# An antibody Fv against a DUF2188 domain from Luteibacter

A histidine on a helix of the target, a DUF2188 domain-containing protein from Luteibacter, marks the centre of the site considered here. On one side of it lie acidic residues, and on the other alanines, a leucine and a neighbouring strand. Every structure and binding outcome below is a computational prediction, and none comes from an assay.

Target sequence, possibly one domain of the protein: MARTILYLPYNAAPRGQWIVRRNADMVGQFPTRDEAFSHARALVAAIRAQRGNEADLKVEDENGNWRYEAIPAEASTTH

Starting antibody Fv: VH: DVQLQESGPSLVKPSQTLSLTCSVTGDSLSYGLWSWIRKFPGNRLEYMGFVFSRDIRFYNPSLKSRISITRDTSKNQYYLDLNSVTTEDTATYYCANQTKLYWGQGTLVTVSA VL: DIVLTQSPATLSVTPGNSVSLSCRASQSVEKVLHWYQQKSHESPRLLIKYATQSMSGIPSRFSGSGSGTDFTLSINSVETEDFGMYFCQQFFEAPSTFGGGTKLEIK

Modelled complex:
Amino acid sequence: MARTILYLPYNAAPRGQWIVRRNADMVGQFPTRDEAFSHARALVAAIRAQRGNEADLKVEDENGNWRYEAIPAEASTTH
Amino acid sequence: DVQLQESGPSLVKPSQTLSLTCSVTGDSLSYGLWSWIRKFPGNRLEYMGFVFSRDIRFYNPSLKSRISITRDTSKNQYYLDLNSVTTEDTATYYCANQTKLYWGQGTLVTVSA
Amino acid sequence: DIVLTQSPATLSVTPGNSVSLSCRASQSVEKVLHWYQQKSHESPRLLIKYATQSMSGIPSRFSGSGSGTDFTLSINSVETEDFGMYFCQQFFEAPSTFGGGTKLEIK
Repeated sequence: MARTILYLPYNAAPRGQWIVRRNADMVGQFPTRDEAFSHARALVAAIRAQRGNEADLKVEDENGNWRYEAIPAEASTTH
Repeated sequence: DVQLQESGPSLVKPSQTLSLTCSVTGDSLSYGLWSWIRKFPGNRLEYMGFVFSRDIRFYNPSLKSRISITRDTSKNQYYLDLNSVTTEDTATYYCANQTKLYWGQGTLVTVSA
Repeated sequence: DIVLTQSPATLSVTPGNSVSLSCRASQSVEKVLHWYQQKSHESPRLLIKYATQSMSGIPSRFSGSGSGTDFTLSINSVETEDFGMYFCQQFFEAPSTFGGGTKLEIK
């Protein structure tokens, strides 16, 4: 079963959009980082609830460094 | 202009399945967190869950697998099914897009014998 | 789940005066906090998104501030149409949660 990584690249362009992508596919496009980030976190939580810990979010900072976002393993155990 | 309109029964008996439809005009279901939110008597709001794309769904753990949210893109509609209802499920039910943060008008559903 | 605590539960104010409504989160929600107004028999009306971003068509007397755990909705010079319920919502961590509300009423 393939692991899903969502990516949130840093948007350096003042009038550009913040992109959330799943692998090569764009799954969201937003005017602000907060909107993109909130959307991406919600999708990771949903995928994890369906498939355990098979999803993560990777975020690029303004210096070009990527890191995994610490998203708590929520109690998807509520059945 | 975007409009979300809830429809379905206003009265459901305990142990039955509550089924609601959200009809969407002015926007496509292909994008966004298409959600159901309910407001109990006493003004407490509960986020129930969302459907996104074809396969991604989130359900609030508080609903203990009683919930299903599905969609039909050919009708531009999405649906709530809540199984095994009790009187504690009496609420006003809203469909809502939680990406763009707009809401339907709400429909009151009463669960009573 | 992240608990949002709104205070006060009821706020009585004379029109023309200014008020502040509090929403406090049990852990950081960064800026992913929204403010709604809801009047009787209406759907929630989005006032402020992402803590500070005023929605188009919302009177300028409404403003939002805060980040992390402490958030404030300010209403300068309250008008009679402002009375009703006010809710905060976080969408930082699933499941999204709402505050218990503040009722703004005429003094």

Numbering is sequential along each chain. Each round mutates the best design so far and is compared with it.

## The central helix and its flanks

In round 1, heavy L33I lowers predicted affinity. The leucine, in CDR-H1, packs against target H39, while the variant cannot be placed reliably on the target. Isoleucine branches closer to the backbone, but without a pose the cause remains open.

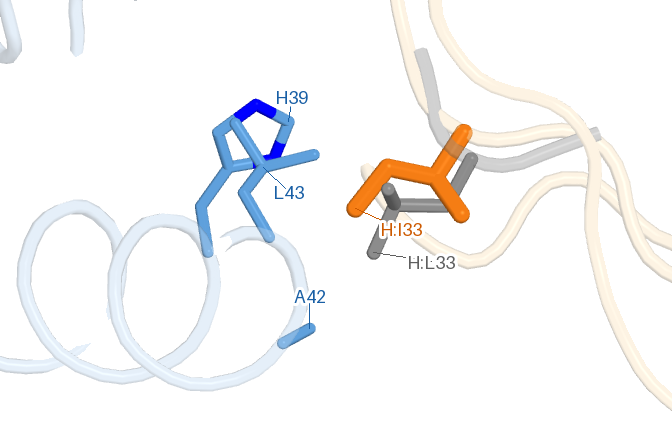
Heavy L33I overlaid on the earlier pose near target H39, A42 and L43, with the old side chain gray, the new one orange and target residues blue. Only one of the repeated predictions is pictured each time, with dashes for its possible hydrogen bonds; some don't hold up in repeat predictions, and the text doesn't count them.

Given heavy I56L and light Y50R/F91A/A94R, the round 2 variant is expected to fall far short of the best design so far. Beforehand, heavy I56 rests on target L43 and I47, and light Y50 on target D34 and E35. The light F91 backbone hydrogen bonds to target S38, and light A94 grazes target A45. No dependable pose emerges once two rings are removed and two charges added, and the blame cannot be divided.

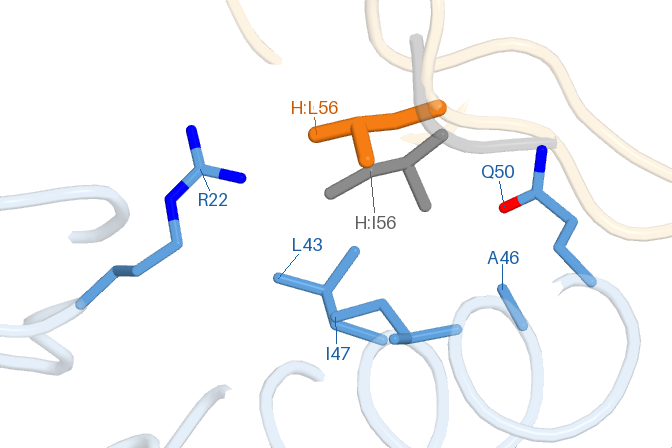
Heavy I56L overlaid on the earlier pose near target L43, A46 and I47.

For light Y50R alone, in round 3, predicted binding is sharply down. The CDR-L2 tyrosine lies against target D34 and E35, yet an arginine facing these acids yields no convincing complex. The position probably needs uncharged packing more than another cation, since light K49 already pairs with target E35.

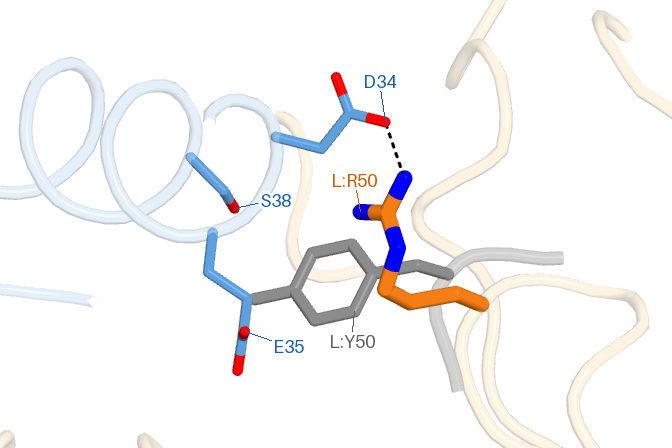
Light Y50R near target D34, E35 and S38.

The modelled effect of heavy F52K/F58A in round 4 is a large reduction in binding. In CDR-H2, F52 covers target V27, H39 and L43, and F58 covers target A46. The variant has no reliable pose. A charge in a largely nonpolar patch and the loss of a ring are both plausible causes.

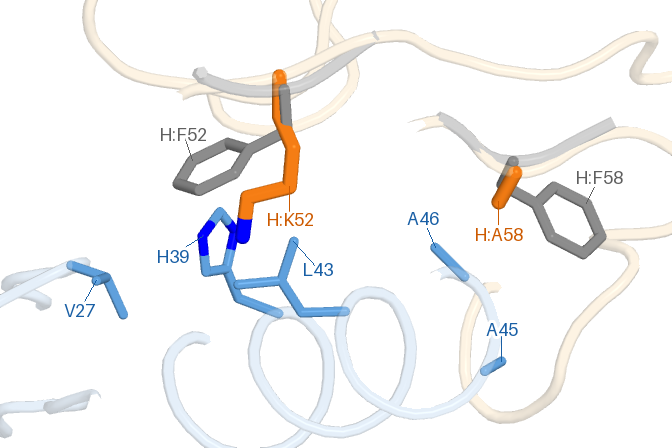
Heavy F52K/F58A overlaid on the earlier pose near target V27, H39, L43 and A46.

## The charged face of the helix

With light F92W in round 5, predicted affinity holds, and the starting design stays. Both CDR-L3 rings pack on target R41 and hydrogen bond to it through the backbone, so a larger side chain apparently adds little.

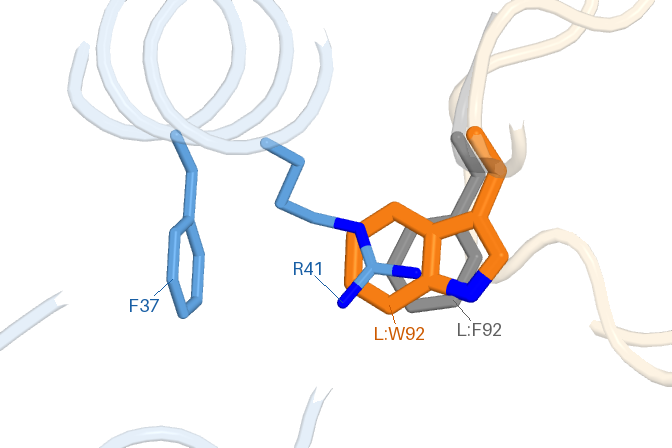
Light F92W near target F37 and R41.

Given light K31R, the round 6 variant is expected to surpass the starting design, and it becomes the best design so far. The CDR-L1 lysine only brushes target D34, whereas arginine packs against it and forms a salt bridge. The charge is unchanged, so the gain likely reflects the reach and broad hydrogen bonding head of arginine.

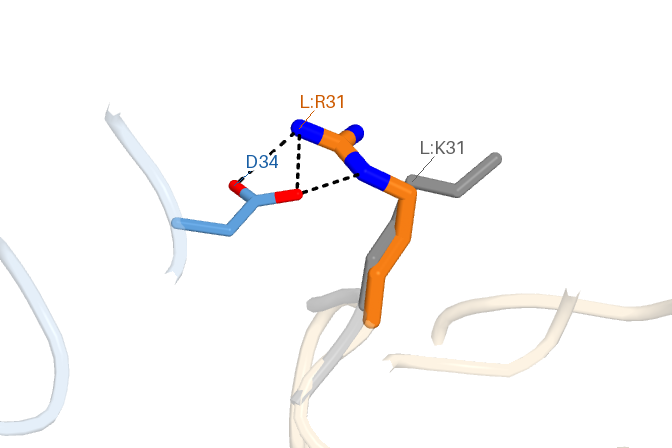
Light K31R near target D34.

For light Y50I/F92M in round 7, computed binding is flat, and the pair is not kept. Isoleucine preserves the packing on target D34 and E35. Methionine, like phenylalanine in this background, lies on target F37 and R41 and keeps the backbone hydrogen bond to R41. Neither position seems to require a ring.

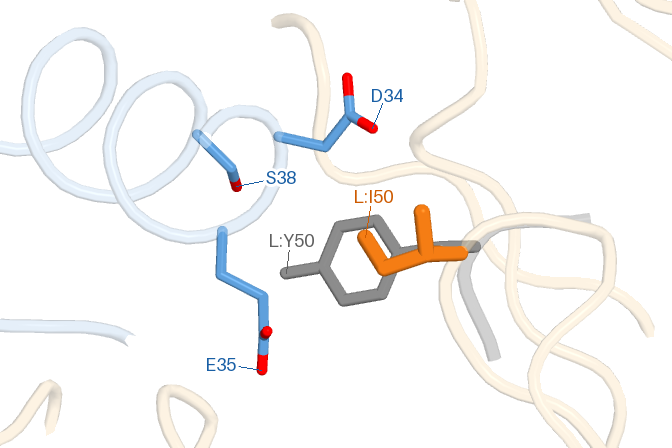
Light Y50I near target D34, E35 and S38.

## The strand edge and the nonpolar patch

The predicted effect of heavy F52H and light E93Y in round 8 is an improvement, and both are carried forward. Histidine gives up the packing on target H39, retains target V27 and L43, and adds a hydrogen bond to the V27 backbone. A small polar ring may suit a spot where strand backbone meets nonpolar side chains. Light E93 packs on target P72, which the tyrosine only skims, along with target R41. Removing an acid near target E74 could also help, and the two contributions are not separated.

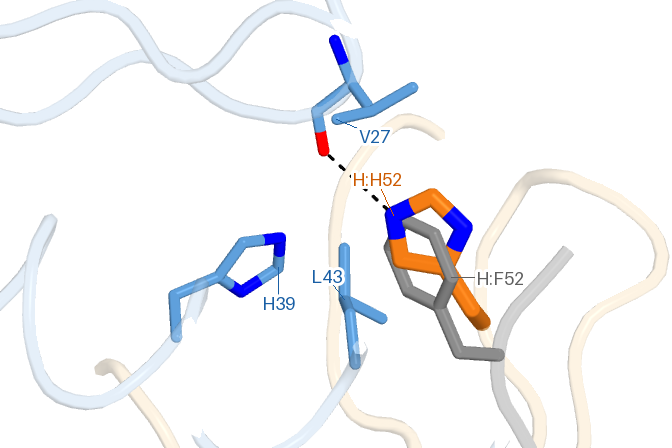
Heavy F52H near target V27, H39 and L43.

As a result of heavy Y31F/F50Y in round 9, predicted affinity drops steeply. Heavy F31 keeps the tyrosine's contacts with target M26, V27 and G28. Heavy Y50 stays on target A42 and A46, loses target L43 and hydrogen bonds to the A42 backbone. Burying a hydroxyl against this nonpolar surface may cost more than the bond returns, although the hydroxyl removed from heavy 31 could matter too.

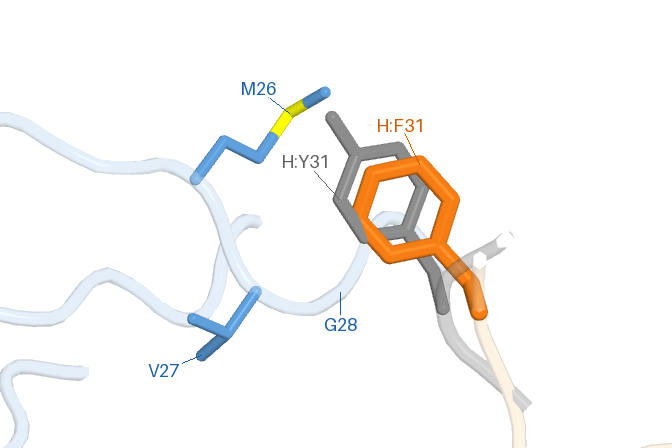
Heavy Y31F near target M26, V27 and G28.

Given light A94L, the round 10 variant is expected to match the best design so far and is set aside. Alanine scarcely reaches target A45, while leucine packs across target A42, A45 and A46. However, heavy F50 loses target L43 and light F92 loses its hydrogen bond to target R41, which may offset the added packing.

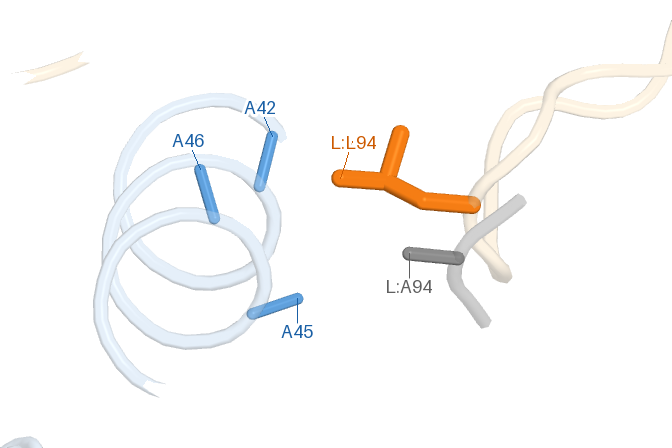
Light A94L near target A42, A45 and A46.

For heavy H52V/I56Y in round 11, modelled binding is down. Valine keeps target L43 but loses the packing and hydrogen bond at target V27. Tyrosine retains the isoleucine's contacts with target L43 and I47 and extends to target Q50. Lost contact with the strand is a likely cause, though it is not isolated.

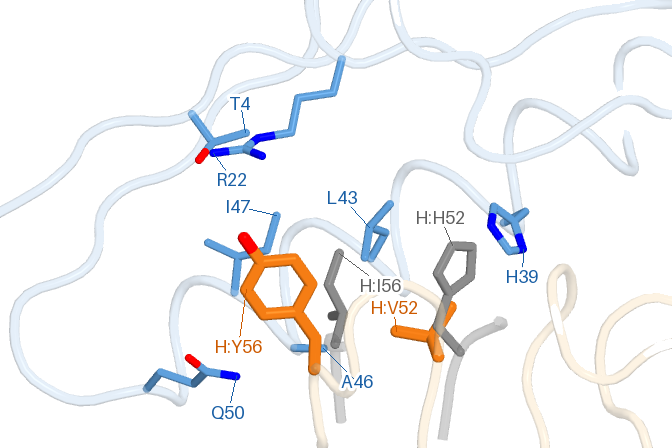
Heavy H52V/I56Y near target L43, I47 and Q50.

## The helix ends and adjoining loops

The computed effect of heavy Y31N/R57Y/F58W and light F92Y in round 12 is an improvement in binding, and all four are kept. Heavy N31 stays on target V27 and G28 but leaves target M26. Heavy R57 only grazes target A46 and Q50, whereas tyrosine packs on Q50 and hydrogen bonds to it through its own backbone. Heavy W58 covers target A46 and light Y92 engages target R41, much as their predecessors do. A closer fit at the end of the helix is plausible, but no single mutation can be credited.

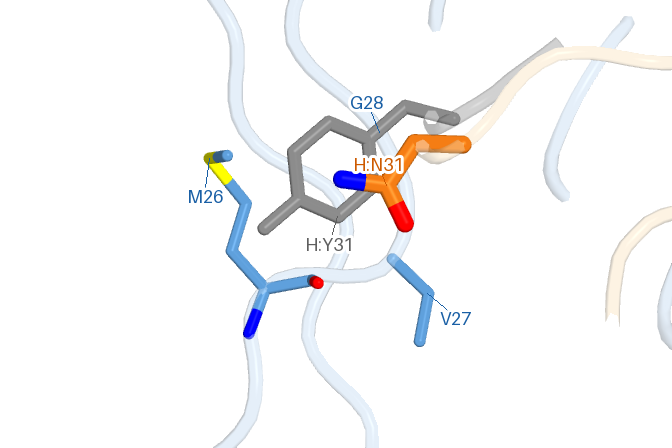
Heavy Y31N near target M26, V27 and G28.

As a result of heavy Y57H and light Y50K/Y93H/A94T in round 13, predicted affinity falls markedly. The pose shifts, heavy H57 nearly leaves target Q50, and light H93 loses the tyrosine's packing on target E74. Light T94 settles onto target A45. Light K50 forms a salt bridge with target D34 but gives up the packing on target E35 and S38, and light K49 loses its bridge to E35. As in round 3, a cation at light 50 may be disruptive, though here it has company.

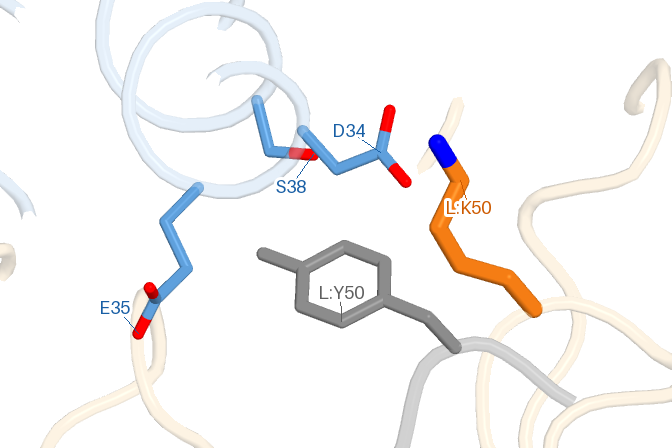
Light Y50K near target D34, E35 and S38.

Given heavy L33I and light A94L, the round 14 variant is expected to equal the best design so far, which stays. Heavy I33 keeps target H39 and adds target L43. Light L94 packs on target A45, and the hydrogen bond from light 92 to target R41 again disappears. The contrast with round 1 suggests that the cost of isoleucine depends on its surroundings.

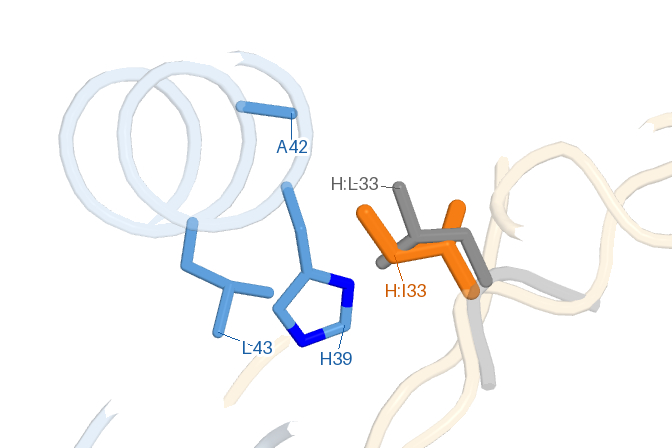
Heavy L33I near target H39, A42 and L43.

For heavy L33F/F50M and light R31Q/Y93H in round 15, predicted binding is far down. The replaced heavy residues pack on target H39, A42 and A46, while light R31 pairs with target D34 and light Y93 rests on target E74. No trustworthy pose results. Glutamine cannot form the salt bridge and phenylalanine may crowd target H39, but these remain conjectures.

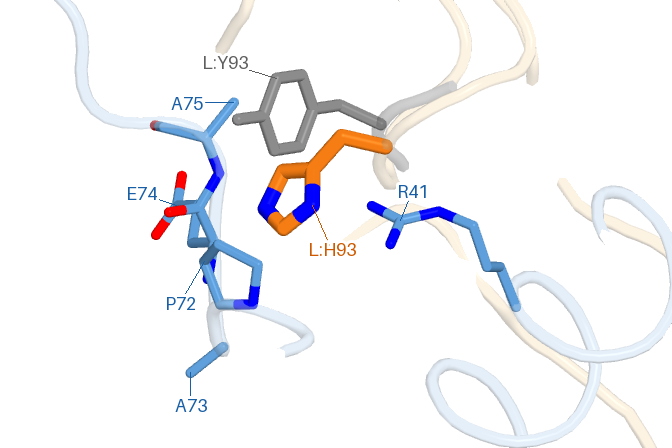
Light Y93H near target R41, P72 and E74.

The modelled effect of heavy Y57R and light Q53T/Y92F/A94L in round 16 is neutral, and none is kept. Heavy R57 largely lets go of target Q50, and light T53 loses the glutamine's hydrogen bond to target D34. Light F92 still engages target R41, and light L94 packs on target A45. Two round 12 mutations are thus reversed without evident cost, so they are either dispensable or compensated here.

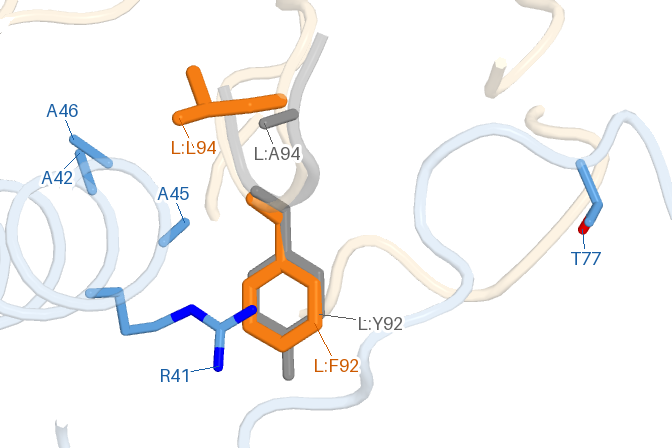
Light Y92F/A94L near target R41, A42, A45 and A46.

With heavy F50L/H52F/Y57N and light P95H in round 17, predicted affinity holds, and the variant is not adopted. Heavy L50 no longer rests on target A42 and A46, and heavy N57 only skims target Q50. Heavy F52 trades the hydrogen bond to target V27 for packing on target H39. Light H95, where proline has no lasting contact, joins light A94 in backbone hydrogen bonds to target E74, perhaps balancing the losses.

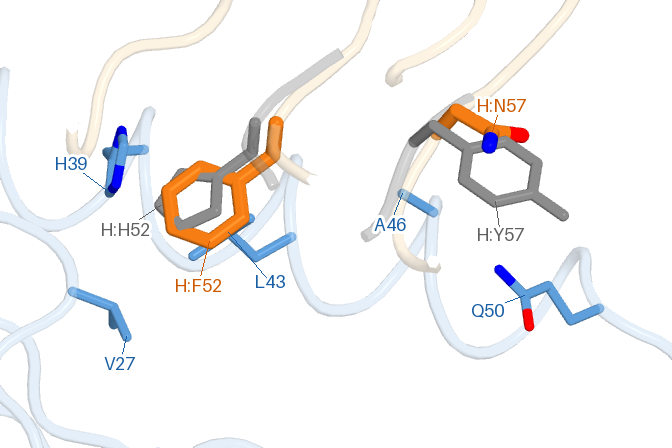
Heavy H52F/Y57N near target V27, H39, L43 and Q50.

## The interface as a whole

The best design overall comes from round 12 and carries heavy Y31N/F52H/R57Y/F58W and light K31R/F92Y/E93Y. It is predicted to bind far better than the starting design, with a confidently modelled interface.

Final sequence: VH: DVQLQESGPSLVKPSQTLSLTCSVTGDSLSNGLWSWIRKFPGNRLEYMGFVHSRDIYWYNPSLKSRISITRDTSKNQYYLDLNSVTTEDTATYYCANQTKLYWGQGTLVTVSA VL: DIVLTQSPATLSVTPGNSVSLSCRASQSVERVLHWYQQKSHESPRLLIKYATQSMSGIPSRFSGSGSGTDFTLSINSVETEDFGMYFCQQFYYAPSTFGGGTKLEIK

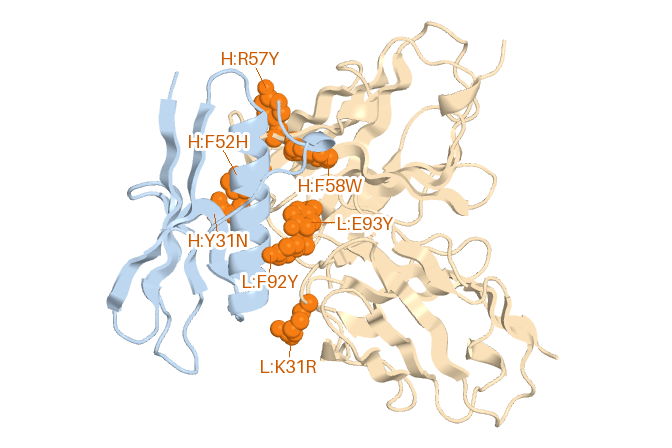
The final complex, with the target pale blue, the binder pale orange and side chains that differ from the start as orange spheres.

At target D34 and E35, the predictions favor arginine at light 31, the clearest single gain, with light K49 pairing with E35 and an uncharged packing residue at light 50. Target R41 accepts several bulky, uncharged side chains at light 92, and light Y93 rests on target E74.

Across the rest of the site, they favor heavy L33 and T99 against target H39, and a ring at heavy 52, with histidine able to hydrogen bond to the target V27 backbone. Target A42, L43, A46 and I47 are best covered by the hydrophobic side chains of heavy F50, I56 and W58. Heavy N31 on the strand and heavy Y57 at target Q50 complete the rim, although heavy 57 appears flexible in its requirements.

The predictions argue against a positive charge at light 50, despite the acids opposite. Less certainly, because these mutations come in combinations, they also disfavor lysine or valine at heavy 52, tyrosine at heavy 50 and alanine at heavy 58. Extra bulk at light 92 or 94 brings no predicted gain on its own.